Mutating a nanobody against an ArnR1-like protein

The target was an ArnR1-like winged helix-turn-helix domain-containing protein from Sulfolobaceae.

Target sequence: MSKELKGIPMYKILAYLRKKREAKTIIEISEGANIPYNTVRDNIYKLMALGAVTYADGKYIITEKGEQILNEFIKQIESLKELVNP

Starting nanobody, numbered sequentially along its chain: QLQLVESGGGLVQAGGSMRLSCAASGSIFNDAMGWHRQAPGKQRELVAAINRILIFYDDSVKGRFTISRDNTKNTVYLQMNSLKVEDTAVYYCARRDKWSSSKTIYWGQGTQVTVSS

All structures and binding outcomes here were predicted by computation, and none was measured.

1. The first variant carried I55E in the binder's CDR2, where Ile55 grazed target Leu5. Its engagement with the target was predicted to remain steady, and the starting design stayed the incumbent. Glu55 only brushed target Glu4 and Lys6, suggesting that neither side chain contributed much.

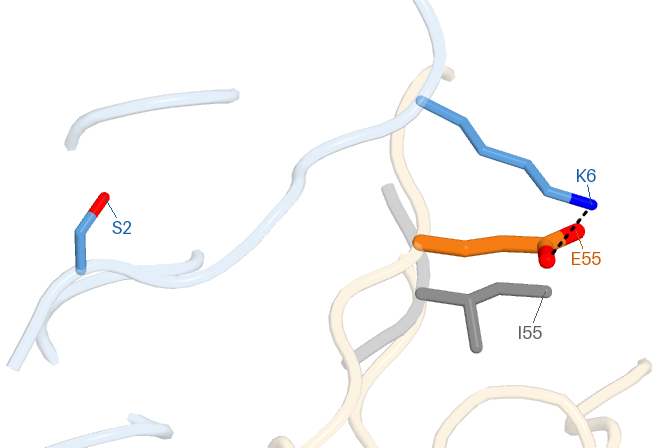
I55E, with the old side chain gray, the new one orange, and target Ser2 and Lys6 blue. The close-ups each come from a single predicted structure, whose polar contacts are dashed; the description keeps to bonds found in a majority of the models.

2. N30G removed a CDR1 side chain that lightly touched target Glu72 and Gln76. Here the mutation kept predicted binding steady and was not retained. Gly30 made no lasting contact and binder Ala32 left target Ser79, apparently at little cost.

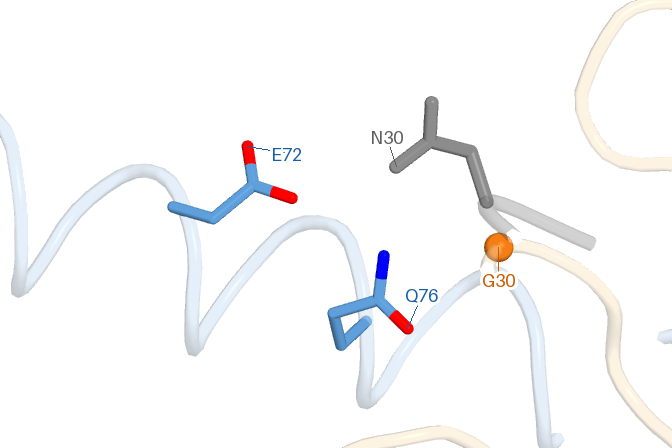
N30G with target Glu72 and Gln76.

3. N51A and F56L changed CDR2, where Asn51 hydrogen-bonded to target Gln76 and touched Leu80, and Phe56 rested on target Val84. Once they were introduced, the modelled interaction strengthened, making this variant the incumbent. Ala51 still met target Gln76 and Leu80, Leu56 lay against target Lys3 and Leu5, and binder Ile53 gained a backbone hydrogen bond to Gln76. Smaller side chains may have let CDR2 settle better, though neither mutation was tested alone.

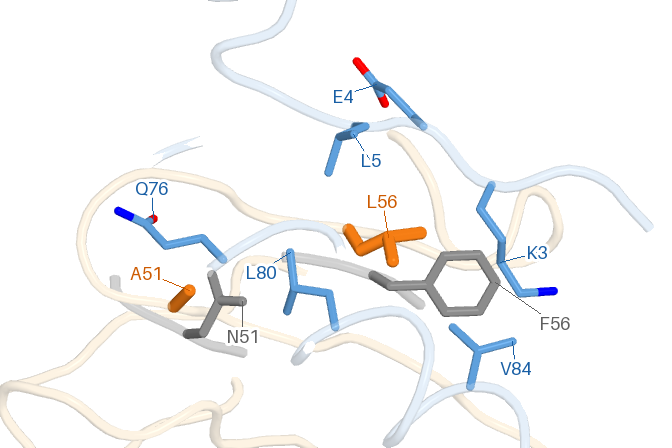
N51A and F56L with target Lys3, Leu5, Gln76, Leu80 and Val84.

4. Y57N in CDR2 came with A94V and I105D in CDR3. Tyr57 paired backbones with target Glu4, Ala94 grazed target Leu83, and Ile105 covered target Leu83 and Pro86. Predicted binding under these mutations was impaired, and they were dropped. No reliable pose emerged, but placing aspartate against a nonpolar patch was one plausible cause.

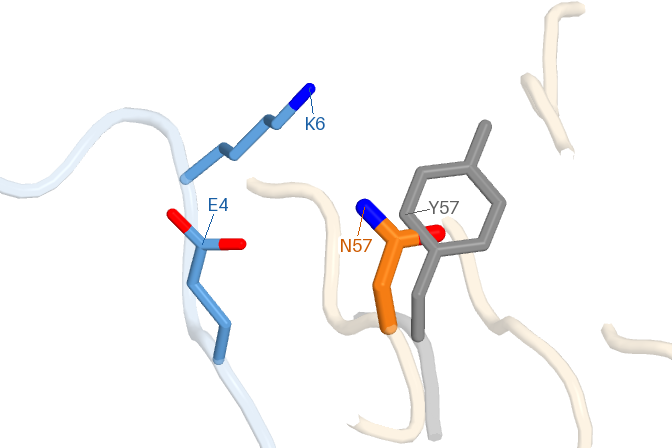
Y57N with target Glu4 and Lys6.

5. A51L, R52Q and I55D all lay in CDR2. Ala51 sat against target Gln76 and Leu80, Arg52 formed a salt bridge with target Glu72 and a backbone hydrogen bond to Gln76, and Ile55 paired backbones with target Lys6. The binder bearing them was predicted to fall far short of the incumbent. It could not be placed confidently, so crowding by Leu51 and loss of the arginine remained only possible explanations.

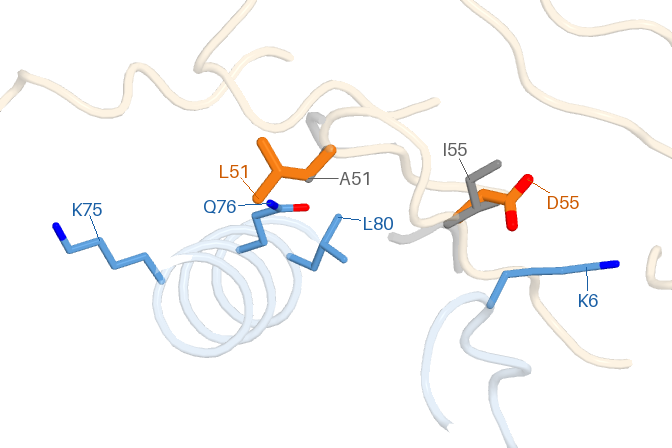
A51L and I55D laid onto the earlier design's pose, with target Lys6, Lys75, Gln76 and Leu80.

6. Y57F removed the hydroxyl from Tyr57, whose backbone hydrogen-bonded to target Glu4. The variant's engagement was expected to remain steady, and the incumbent stood. Phe57 kept that bond, so the hydroxyl seemed dispensable.

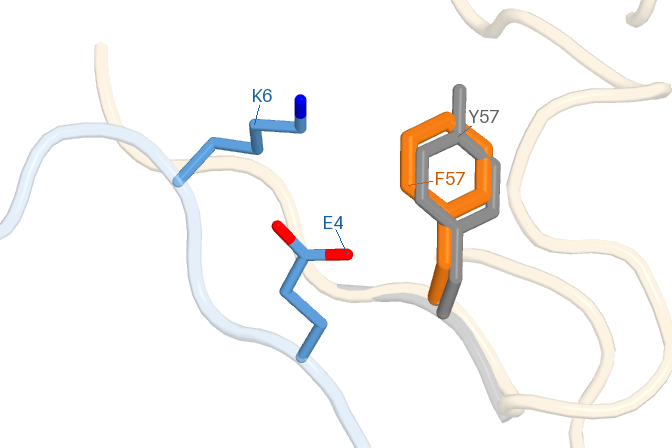
Y57F with target Glu4 and Lys6.

7. I55E and Y57F, at residues backbone-paired with target Lys6 and Glu4, joined D97V, at a CDR3 residue without stable target contact. Here the mutations left predicted binding about level and were not kept. Both pairings survived, Phe57 leaned on Lys6, and Val97 stayed clear. The target's strand appeared to be held mainly through its backbone.

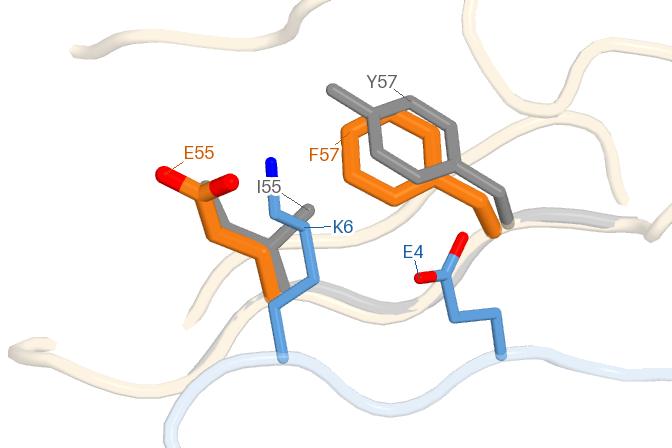
I55E and Y57F with target Glu4 and Lys6.

8. A32T, Y57D and R95F spanned all three CDRs. Ala32 contacted target Ser79 and Leu83, Tyr57 paired with target Glu4, and Arg95 skimmed Leu83. Once they were introduced, the computed interaction persisted largely unaltered, leaving the incumbent in place. Thr32 hydrogen-bonded to Ser79 and Asp57 added a salt bridge to target Lys6, while Phe95 made no stable contact and binder Lys62 stopped resting on Glu4. New polar bonds may only have repaid the cost of shedding water.

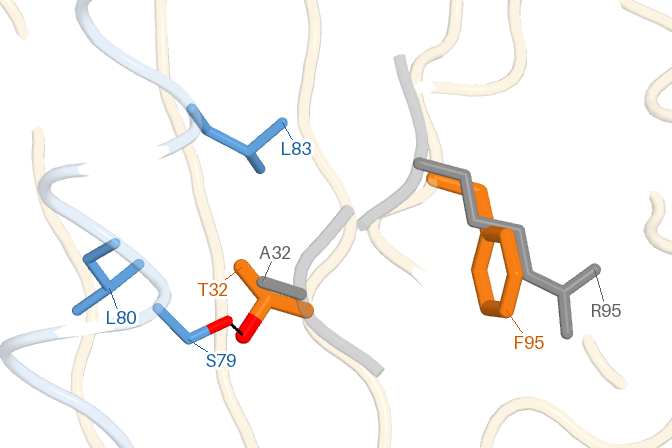
A32T and R95F with target Ser79, Leu80 and Leu83.

9. I53E, L54I and I55T altered the middle of CDR2. Ile53 touched target Phe73, Leu54 lay among target Gly7, Phe73, Gln76 and Ile77, and Ile55 paired with target Lys6. Predicted binding under these mutations was improved, and all were carried forward. Glu53 and Thr55 kept their backbone hydrogen bonds, while Ile54 traded Gly7 for target Ile8 and Leu80. Isoleucine's branching may have suited this largely hydrophobic pocket, although the variant did not isolate it.

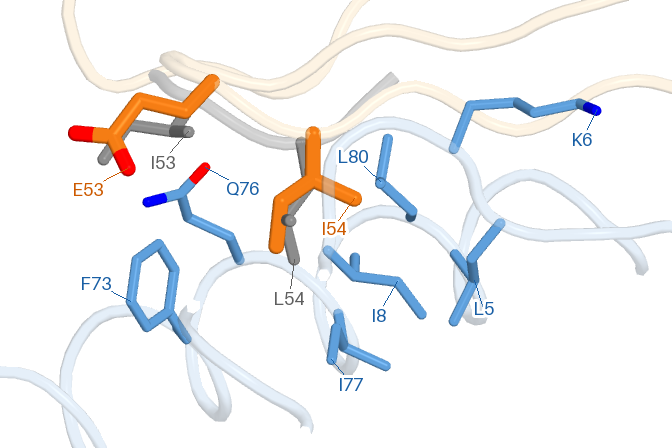
I53E and L54I with target Ile8, Phe73, Gln76, Ile77 and Leu80.

10. F29I in CDR1 and S100G in CDR3, at residues lacking stable target contacts, accompanied I54L in that pocket. The binder bearing them underperformed the incumbent in the predictions. Ile29 stayed clear and Gly100 grazed target Ser79. Leu54 lost target Ile8 and the backbone hydrogen bond to target Gln76, the likeliest source of the decline.

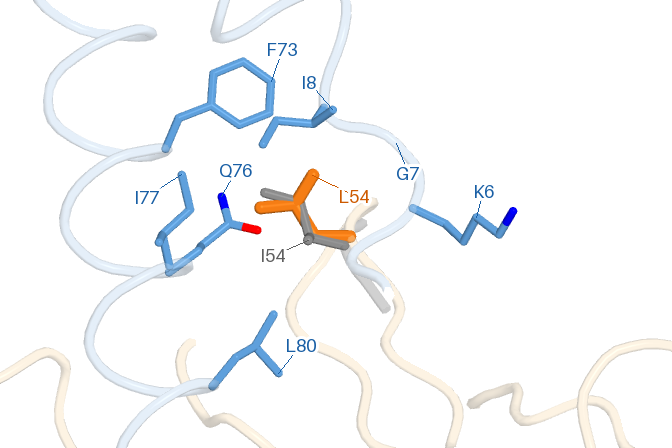
I54L with target Gly7, Ile8, Phe73, Gln76, Ile77 and Leu80.

11. I54L was combined with T55E, changing the pocket isoleucine and the threonine paired with target Lys6. This variant's engagement was predicted to fade, and it was set aside. Glu55 kept the pairing, but Leu54 again lost target Ile8 and the bond to target Gln76. Since glutamate at 55 had been tolerated earlier, the evidence pointed to side-chain shape at 54.

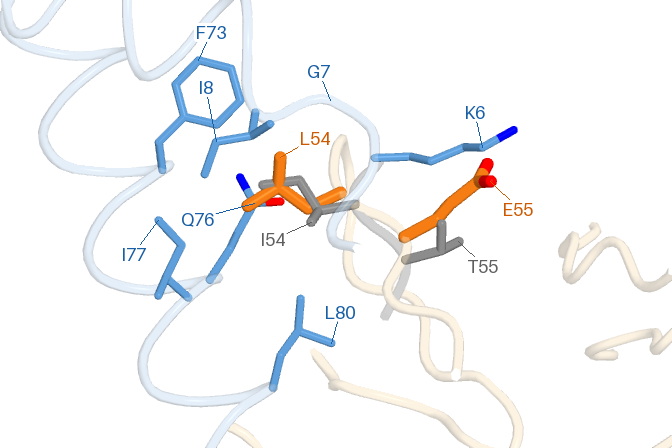
I54L and T55E with target Lys6, Ile8, Phe73 and Gln76.

12. A51R put a long, charged side chain where Ala51 met target Gln76 and Leu80. Here the mutation sharply lowered predicted binding and was rejected. No dependable pose was found, but arginine probably could not fit so close to the target helix.

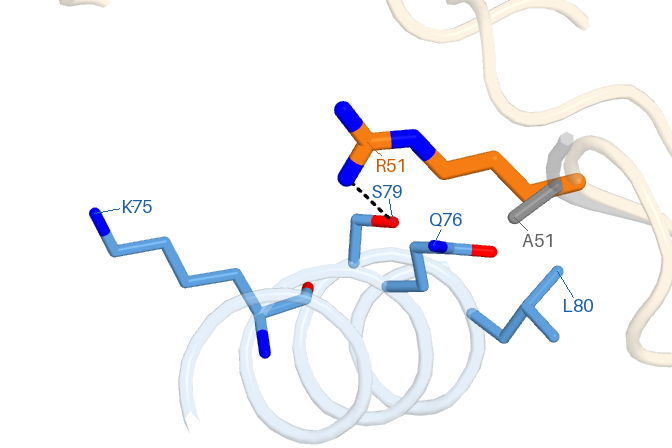
A51R with target Lys75, Gln76, Ser79 and Leu80.

13. L56V, Y57L and I105L came together. Leu56 contacted target Lys3, Leu5, Leu80 and Val84, Tyr57 engaged target Glu4 and Lys6, and Ile105 covered target Leu83 and Pro86. Once they were introduced, the modelled interaction weakened, so the incumbent stayed. Leu105 kept its partners and added target Glu82, but Val56 no longer reached Leu80 or Val84, and binder residues 55 and 57 lost their backbone pairing. Loosening along the target strand probably mattered, though no single mutation could be blamed.

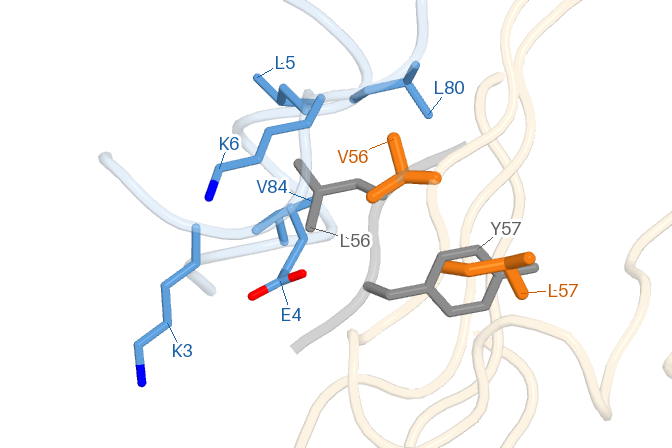
L56V and Y57L with target Lys3, Glu4, Leu5, Lys6, Leu80 and Val84.

14. M33I changed a CDR1 residue in marginal contact with target Leu83. Predicted binding under M33I was improved, and the variant became the incumbent. Ile33 was just as marginal, and binder Ala32 lost its contact with Leu83, so the contacts did not explain the gain.

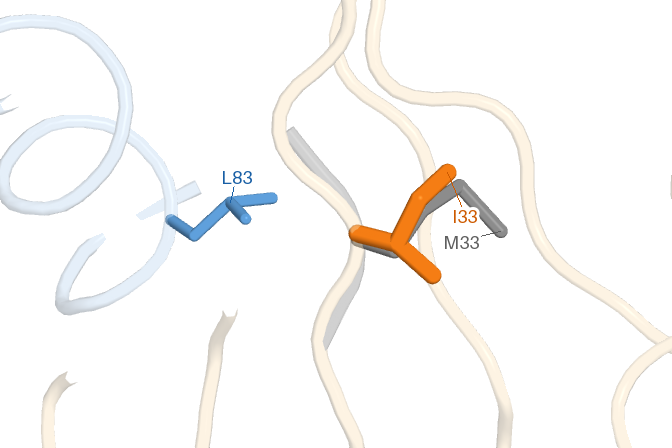
M33I with target Leu83.

15. I33F, A49V and R96N surrounded target Leu83. Ile33 brushed it, Ala49 in CDR2 brushed it and target Leu80, and Arg96 in CDR3 lay on it while forming a salt bridge with target Glu82. The binder bearing them was predicted to underperform the incumbent by a wide margin. Phe33 stayed peripheral, Val49 pressed on both leucines, and Asn96 swapped the salt bridge for a hydrogen bond to the backbone of target Ser79. Added bulk, lost charge or both may have been responsible.

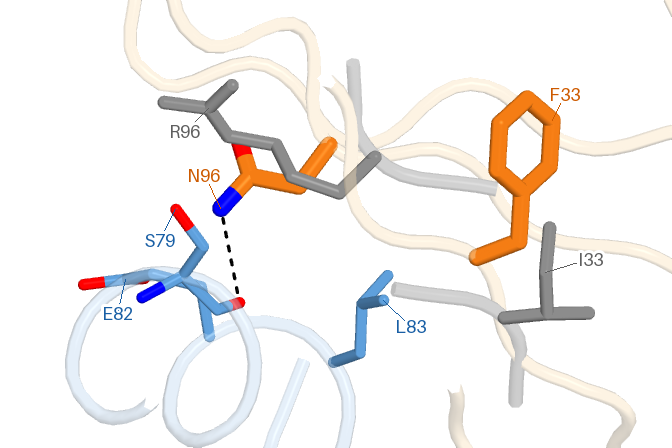
I33F and R96N with target Ser79, Glu82 and Leu83.

16. A51S added a hydroxyl beside target Gln76 and Leu80, and I54V shortened the residue in the pocket lined by target Phe73 and Ile77. The variant's engagement was expected to fade, and neither mutation was kept. Ser51 retained alanine's contacts, whereas Val54 fell short of Ile77. An underfilled pocket or a polar group against Leu80 could have explained the loss.

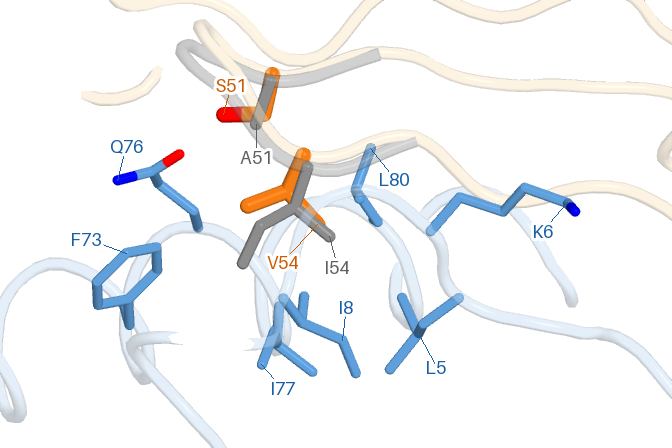
A51S and I54V with target Ile8, Phe73, Gln76, Ile77 and Leu80.

17. R52Q replaced an arginine whose backbone hydrogen-bonded to target Gln76. Here the mutation greatly lowered computed binding and was discarded. Gln52 only skimmed Gln76, and binder Ile54 lost its own backbone bond to that residue. Arg52 had no salt bridge to the target in the incumbent, so it may instead have supported the loop's shape.

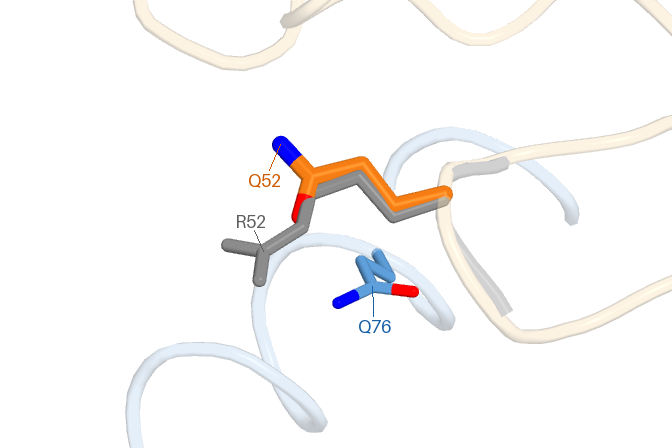
R52Q with target Gln76.

18. Y57G and R96Y changed the tyrosine beside target Glu4 and Lys6 and the arginine bridged to target Glu82. Once they were introduced, the predicted interaction persisted much as before, and the incumbent remained. Gly57 kept the backbone pairing, and Tyr96 lay across target Ser79, Glu82 and Leu83. The ring's broad contact may have offset the loss of that salt bridge and the one between binder Lys98 and target Glu72.

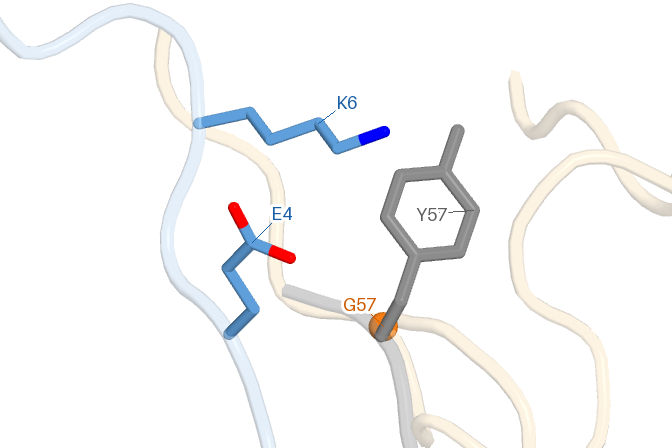
Y57G with target Glu4 and Lys6.

The best design was variant 14, carrying M33I, N51A, I53E, L54I, I55T and F56L. It was predicted to bind far better than the starting nanobody, with moderate confidence in its modelled interface.

Final sequence: QLQLVESGGGLVQAGGSMRLSCAASGSIFNDAIGWHRQAPGKQRELVAAIAREITLYDDSVKGRFTISRDNTKNTVYLQMNSLKVEDTAVYYCARRDKWSSSKTIYWGQGTQVTVSS

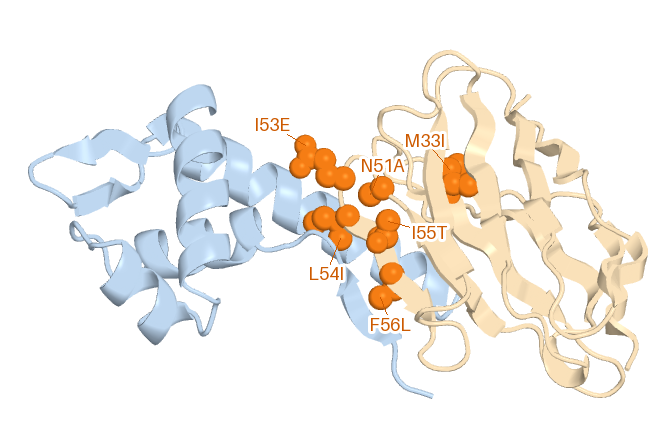
The final complex, with the target pale blue, the binder pale orange, and side chains differing from the start as orange spheres.

Overall, the predictions favored a binder whose CDR2 spanned the target's N-terminal strand and the helix bearing Gln76 and Leu80. Against the helix, they favored a small alanine at binder position 51, arginine at 52 and isoleucine at 54, with the backbones of 52 to 54 hydrogen-bonded to target Gln76. Along the strand, binder positions 55 and 57 accepted varied side chains where backbone pairing with target Lys6 and Glu4 survived, and leucine at 56 reached both strand and helix.

Outside CDR2, binder Leu46 and Ile105 gave nonpolar cover around target Leu83, position 96 accommodated arginine or tyrosine, and isoleucine was favored at 33 for unclear reasons. The clearest things to avoid were arginine at 51 and glutamine at 52, each predicted to be very costly alone. Combined mutations also argued, less directly, against leucine or serine at 51, leucine or valine at 54, shortening Leu56, adding bulk at 33 and 49, and placing aspartate at 105.